# Designing a nanobody against the arginine repressor

The target is the arginine repressor of an unclassified Moritella, possibly just one domain of it.

Target sequence: MNNIEQSTAYNDNITDACKNLLKIERLHTQDDIRQRLIKLGYHHINQSTVSRMLSRLNVIKVTDAYGKKIYQLPTEGKSRHTDVSVSTKIEFITHNQFVVVIKTPPGCAQLIARLLDLNPHPEILGAVAGNDMVMVAPKSINRIEDCENVVRSLLGQPNTELIN

Starting nanobody, numbered sequentially along the chain: QVQLVESGGGVVQPGRSLRLSCAASGFTVSSYTMGWYRQAPGKQRELVASIIAGGGGTYYADSVKGRFTISRDNSKNTMYLQMNSLKPEDTAVYYCAKFTNGPDGGADIVWGQGTQVTVSS

A model of the two together, with the target as the first chain:
């Protein structure tokens, strides 16, 4: 077992990436899941790790609209909140004149974007995620610093303090 | 059926404290990101503080950071704004707000009726 797979932060990141994959993609086999995680940057994940992860997450197979079985997380139905610790998934937050950028570990950007979508706030127009980055559109570019501070607050990050 | 009713406003001297309450009905306060806004005469309504669904994440405008605290009591379905070290600049009508998804993107706001806070020497 290599040291990368034994790290607590690394294992939490893989689990969160897997949850996000199951929310956004139609994945038919455990190997499909493993290969997607490899493409997201978790190059050394093996099948037994995937199997244990799916078991811990209580993942189910359901039939999609095309008659094929897909893996899906159980849905709680009521809650817009998750128990995922967001603070460990944020490497940095910054802005330019027009957008806020959130840097994440590989495969965690969709989790962050989902949390923003579940918690609408008037300073945020919307967000789009890649693999390791979220771009957040402010409601108004004139208030981009307010938008960044709101994003930091929603994600449990310290607000930027001005010295001058 | 959604209602937000503010209370606790009043006239106070600078340096004193007030606590505003926002009693909610028709929804569970812990399920939504909520906030306090204020509008001073001749100015636009501004966000003062917000608190995310489930609790934990809070936002404060720079003008009130360190003096104001947003909180909620889920057993009373009520959100609060504790306002310490009040200044004349804090004089405004304060509004409770519930944030929801907007049809054109971003968030829509469900507003309360407002409560007047006046800080005068």
């Amino acid at each position: 077992m290599n040291n990368i797979e034994q790290s607590t932060a690394y294992n939490d990141n893989i689990t969160d990436a897997c949850k996000n994959l199951l929310k956004i993609e139609r994945l038919h086999t455990q190997d499909d899941i493993r290969q997607r995680l490899i493409k997201l940057g978790y190059h050394h994940i093996n099948q037994s790790t995937v199997s244990r992860m799916l078991s811990r997450l209580n993942v189910i197979k359901v039939t999609d609209a095309y008659g094929k079985k897909i893996y899906q997380l159980p849905t709680e139905g009521k809650s817009r909140h998750t128990d995922v610790s967001v603070s460990t998934k944020i490497e940095f937050i910054t802005h330019n004149q027009f957008v806020v950028v959130i840097k994440t570990p590989p495969g965690c950007a969709q989790l962050i974007a989902r949390l923003l979508d579940l918690n609408p706030h008037p300073e945020i127009l919307g967000a789009v995620a890649g693999n390791d980055m979220v771009m957040v559109a402010p409601k108004s570019i004139n208030r981009i610093e307010d938008c960044e501070n709101v994003v930091r607050s929603l994600l449990g990050q310290p607000n930027t303090e001005l010295i001058n | 059926q959604v209602q937000l009713v503010e209370s606790g406003g009043g006239v106070v001297q600078p340096g004193r404290s007030l606590r505003l309450s926002c009693a909610a009905s028709g929804f569970t306060v812990s399920s939504y990101t909520m906030g306090w806004y204020r509008q001073a005469p001749g100015k636009q309504r501004e966000l003062v503080a917000s608190i995310i669904a489930g609790g934990g994440g809070t936002y404060y405008a720079d003008s009130v950071k360190g003096r104001f605290t947003i909180s909620r009591d889920n057993s009373k379905n009520t959100m609060y704004l504790q306002m310490n070290s009040l200044k004349p600049e804090d004089t405004a009508v304060y509004y409770c707000a519930k944030f929801t998804n907007g049809p054109d993107g971003g968030a829509d706001i469900v507003w309360g009726q407002g409560t007047q806070v006046t800080v005068s020497s």

All structures and binding effects here are computed predictions, not measurements.

## 1. A107S

The binder's A107, in CDR3, rests against target P120, H121 and P122. Is A107S predicted to strengthen or weaken binding?

It is predicted to weaken it, and no reliable pose emerges. A hydroxyl may suit this proline-rich loop poorly. The starting design remains the template, the best design so far.

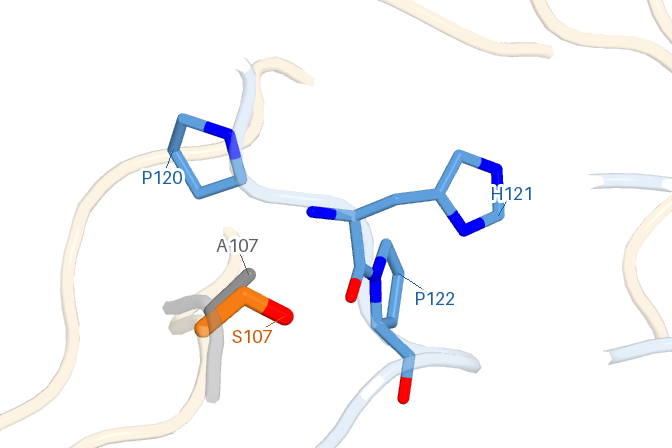
A107S beside target P120, H121 and P122, with the old side chain gray, the new one orange and target residues blue. Only one of the repeated predictions is pictured each time, with dashes for its possible hydrogen bonds; the text follows the consensus of the predictions, so the two can differ.

## 2. T58S/F99T

T58 in CDR2 hydrogen-bonds through its backbone to target S153, while F99 in CDR3 lies against target H121 and P122. Is T58S/F99T expected to bind more tightly than the template?

No, predicted binding is far weaker, with no dependable pose. Losing the aromatic ring is a plausible cause, though neither mutation is tested alone.

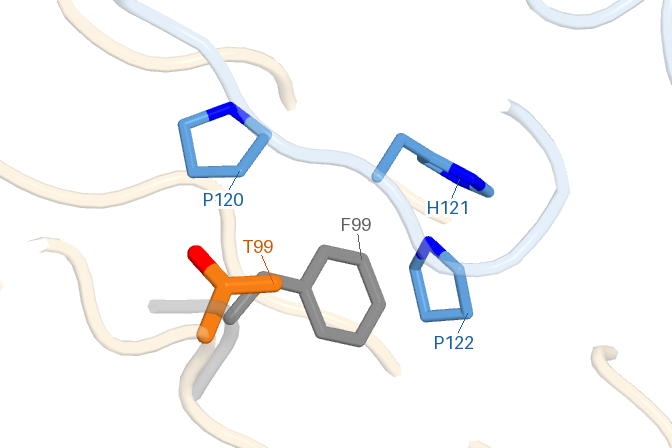
F99T, laid onto the template's pose, near target P120, H121 and P122.

## 3. I52A

I52 in CDR2 touches target L154. Is there any binding benefit from I52A?

Yes, a large predicted benefit. Alanine still touches L154, and the binder shifts, suggesting that the bulkier isoleucine obstructs a better fit. This candidate becomes the template.

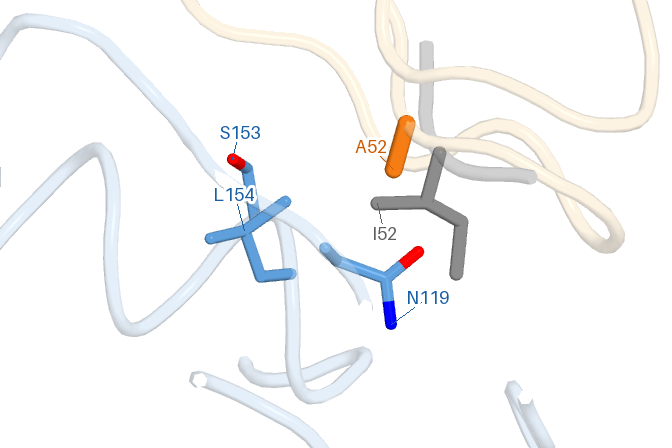
I52A with target N119, S153 and L154.

## 4. A53Y/G106A

A53 in CDR2 grazes target N119, and G106 in CDR3 shares a backbone hydrogen bond with target L125. Does A53Y/G106A improve predicted binding?

No, it makes it worse. In a shifted pose, Y53 meets target H28 and N119, but A106 has no stable contact. Losing the backbone bond may outweigh whatever the tyrosine adds.

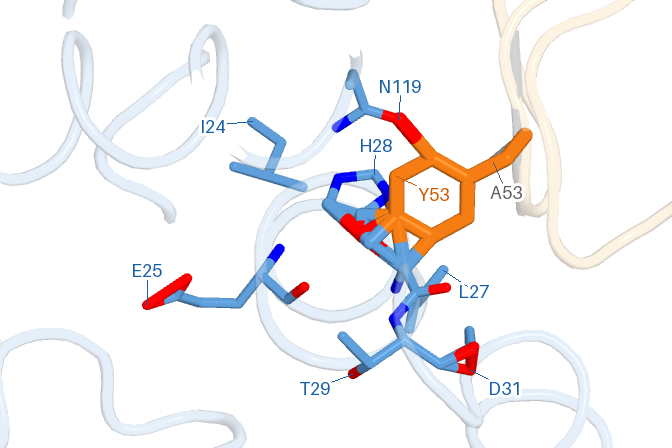
A53Y near target H28 and N119, with the old binder laid onto the new pose.

## 5. T100V/N101W

In CDR3, T100 brushes target P120, and N101 brushes target D117 and P120. Is T100V/N101W predicted to strengthen or weaken binding?

It is predicted to weaken it greatly, leaving the binder's placement uncertain. Tryptophan may crowd this edge of the interface, or the threonine hydroxyl may matter to the loop.

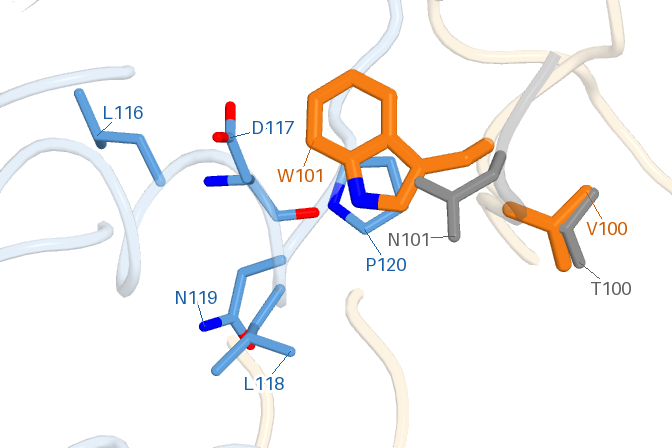
T100V/N101W, laid onto the template's pose, near target D117 and P120.

## 6. N101R/A107G

N101 lightly touches target D117 and P120, while A107 sits against target P120, H121 and P122. Is N101R/A107G expected to bind more tightly than the template?

No, modelled binding is far weaker. Yet R101 hydrogen-bonds to the target's D117 backbone and contacts P120, and G107's backbone bonds to target I124 and K139. Binder D104 also gains contact with target L125 and a salt bridge to K139. These gains do not explain the decline.

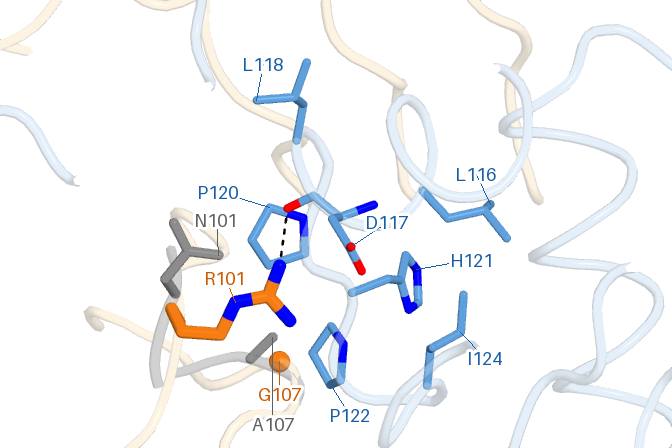
N101R/A107G with target D117, P120, H121, P122 and I124.

## 7. N101G/I109V

N101 skims target D117 and P120, and I109 in CDR3 leans on target P122. Does N101G/I109V offer any binding benefit?

None; it is a predicted liability. The pose shifts, with G101 only grazing P120 and V109 scarcely reaching P122. Reduced packing or a floppier loop could be responsible.

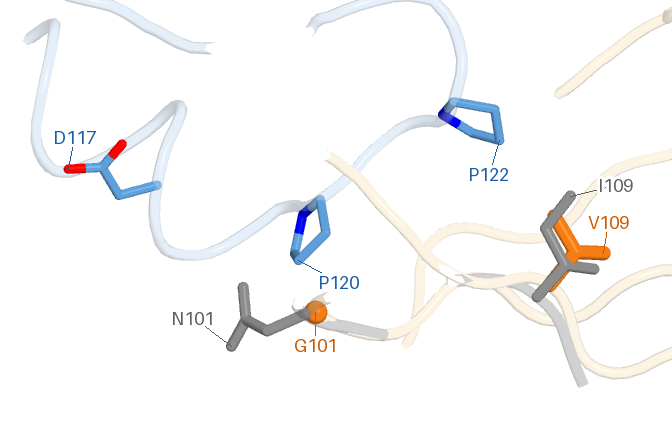
N101G/I109V with target D117, P120 and P122.

## 8. N101T/G106I

N101 sits at the fringe of target D117 and P120, and G106 bonds backbone to backbone with target L125. Does N101T/G106I improve predicted binding?

Yes. The binder shifts and I106 packs against L125, while T101 stays peripheral and binder A107 loses target P122. Hydrophobic contact with the leucine may more than replace the backbone bond, although neither mutation is isolated. Both join I52A in the template.

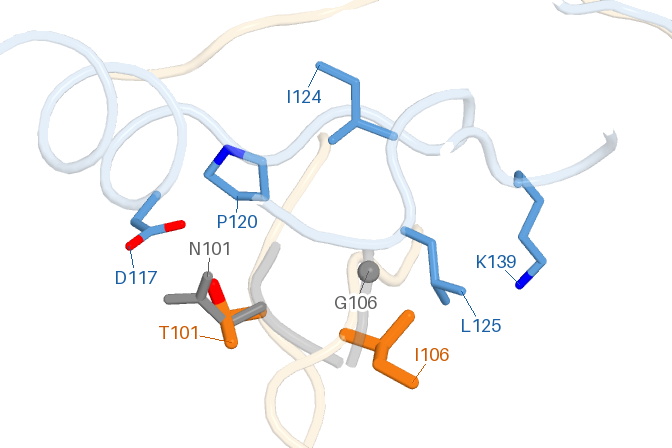
N101T/G106I with target D117, P120 and L125.

## 9. F99Y

The ring of F99 lies against target H121 and P122. Is F99Y predicted to strengthen or weaken binding?

It is predicted to weaken it sharply, and no convincing pose is found. Only a hydroxyl is added, so the site probably lacks room or a polar partner for it.

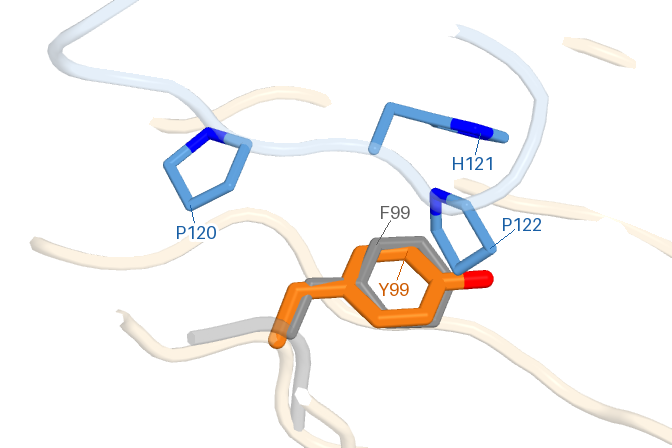
F99Y, laid onto the template's pose, near target P120, H121 and P122.

## 10. Y59D

Y59 in CDR2 hydrogen-bonds to target D146 and lies along a helix at D146, N149 and V150. Is Y59D expected to bind more tightly than the template?

No, predicted binding is much weaker, without a trustworthy pose. Aspartate removes the ring and probably repels D146.

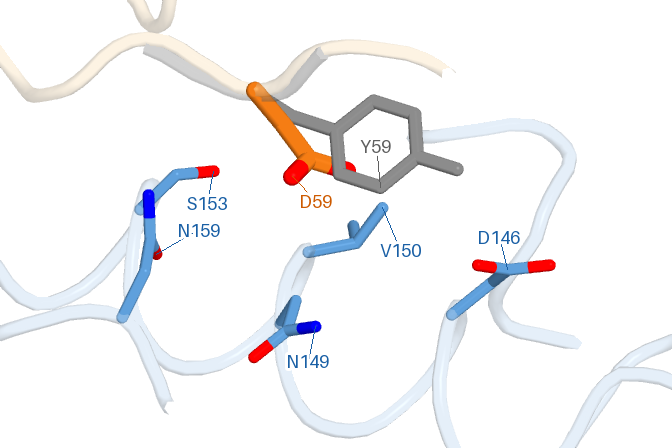
Y59D, laid onto the template's pose, near target D146, N149 and V150.

## 11. Y59L

The same tyrosine covers target D146, N149 and V150. Is there any binding benefit from Y59L?

None; it is a large predicted liability, and the pose is unresolved. Hydrophobicity alone seems unable to replace a flat ring and its hydrogen-bonding hydroxyl.

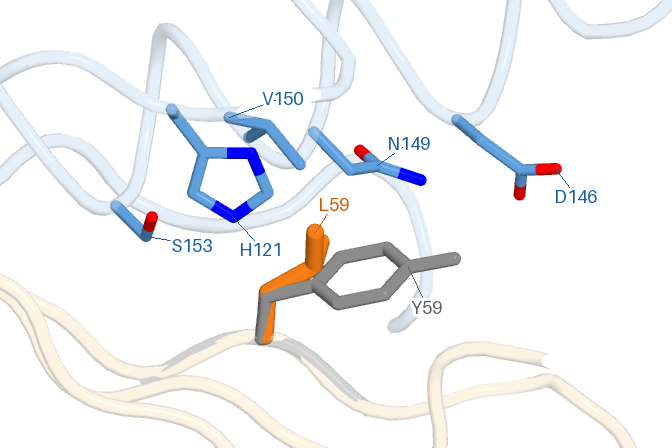
Y59L, laid onto the template's pose, near target D146, N149 and V150.

## 12. Y59K/F99M

Y59 engages the target helix around D146, and F99 meets target H121 and P122. Does Y59K/F99M improve predicted binding?

No, it makes it far worse, with no reliable pose. Lysine could in principle pair with D146, but losing both aromatic rings likely costs more.

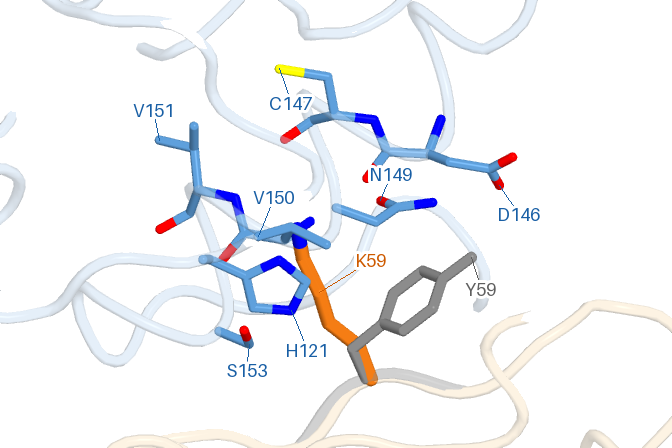
Y59K, laid onto the template's pose, near target D146, N149 and V150.

## 13. G57N

G57 in CDR2 shares a backbone hydrogen bond with target S153. Is G57N predicted to strengthen or weaken binding?

It is predicted to weaken it greatly. N57 bonds instead to target D83, and in the shifted pose the binder's A52, Y59 and K65 lose their packing against target L154, D146 and E161, respectively. Glycine probably permits a close backbone approach that asparagine disrupts.

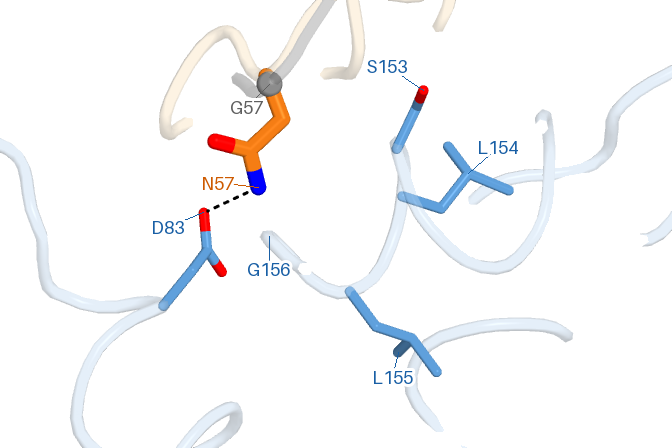
G57N near target D83, S153 and L154, with the old binder laid onto the new pose.

## 14. Y59P/F99M

Y59 contacts target D146, N149 and V150, while F99 contacts target H121 and P122. Is Y59P/F99M expected to bind more tightly than the template?

No, computed binding is far weaker, and no clear pose emerges. Both rings are again missing, and proline may also distort the backbone.

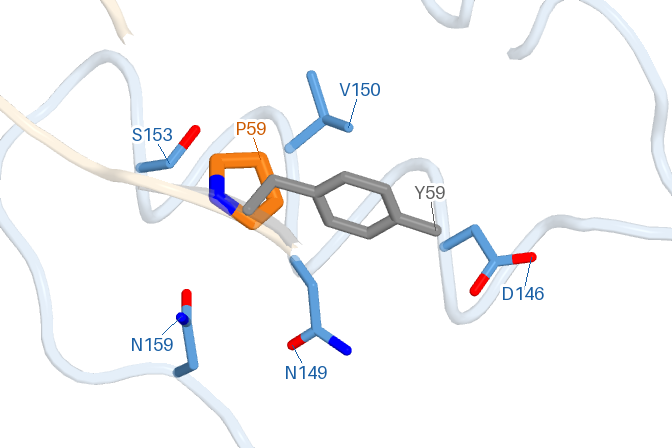
Y59P, laid onto the template's pose, near target D146, N149 and V150.

## 15. A53Q/T101W

A53 just reaches target N119, and T101 grazes target D117 and P120. Does A53Q/T101W bring any binding benefit?

None; it carries a heavy predicted cost. Q53 packs against N119, W101 contacts D117 and P120 and bonds to the D117 backbone, and binder T33 gains a hydrogen bond to N119. The pose shifts, but the contacts leave the loss unexplained.

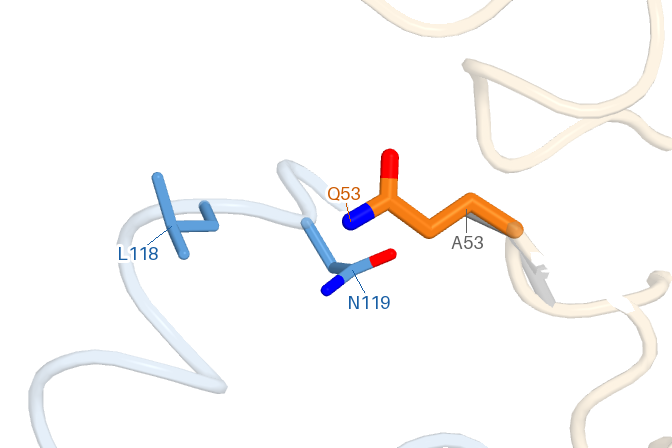
A53Q with target L118 and N119.

## 16. T33V

T33 in CDR1 rests on target L154. Does T33V improve predicted binding?

No, it is roughly neutral, so the template stays. As the pose shifts, V33 touches target N119 and L154, binder A107 regains target P122, and binder K65 loses target E161. These changes may offset one another.

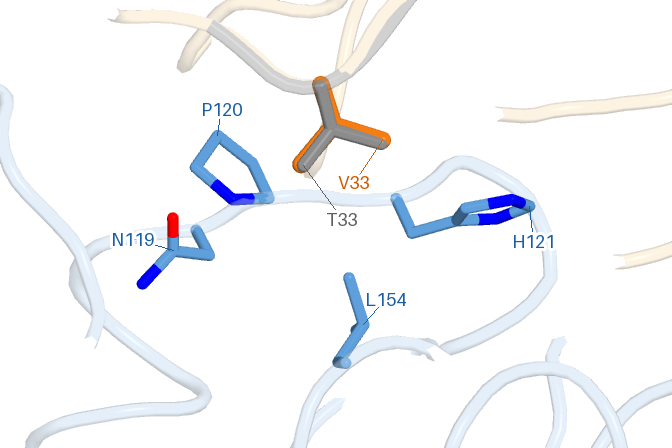
T33V near target N119 and L154, with the old binder laid onto the new pose.

## What the predictions favor

The best design is I52A/N101T/G106I, predicted to bind far better than the start, with moderate confidence in its modelled interface.

Final sequence: QVQLVESGGGVVQPGRSLRLSCAASGFTVSSYTMGWYRQAPGKQRELVASIAAGGGGTYYADSVKGRFTISRDNSKNTMYLQMNSLKPEDTAVYYCAKFTTGPDGIADIVWGQGTQVTVSS

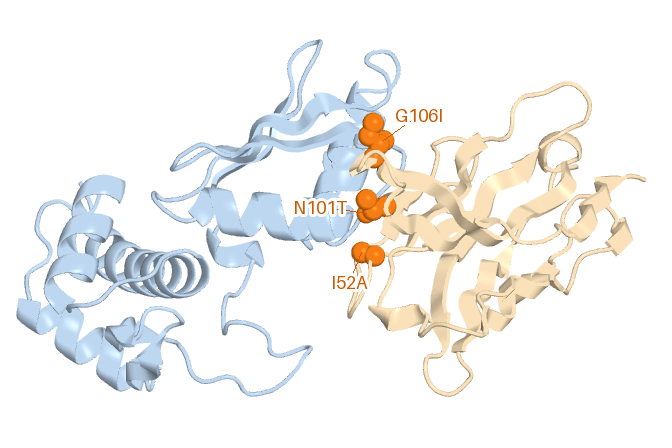
The final complex, with the target pale blue, the binder pale orange and side chains that differ from the start as orange spheres.

Against the target helix spanning D146 to L154, the predictions favor a small alanine at binder position 52, glycine at 57 for backbone bonding, and tyrosine at 59 for both packing and hydrogen bonding. Position 33 accepts threonine or valine.

Against target P120 to L125, they favor nonpolar binder side chains: phenylalanine at 99, alanine at 107 and, judging only from paired mutations, isoleucine at 106 and 109. Binder S50 bonds to target H121 and framework K65 touches target E161, but neither is tested.

The predictions discourage replacing the binder's G57 or Y59 and adding hydroxyls at 99 or 107. Candidates with larger residues at 53 or 101, always paired with another mutation, also fare worse, even when they gain contacts.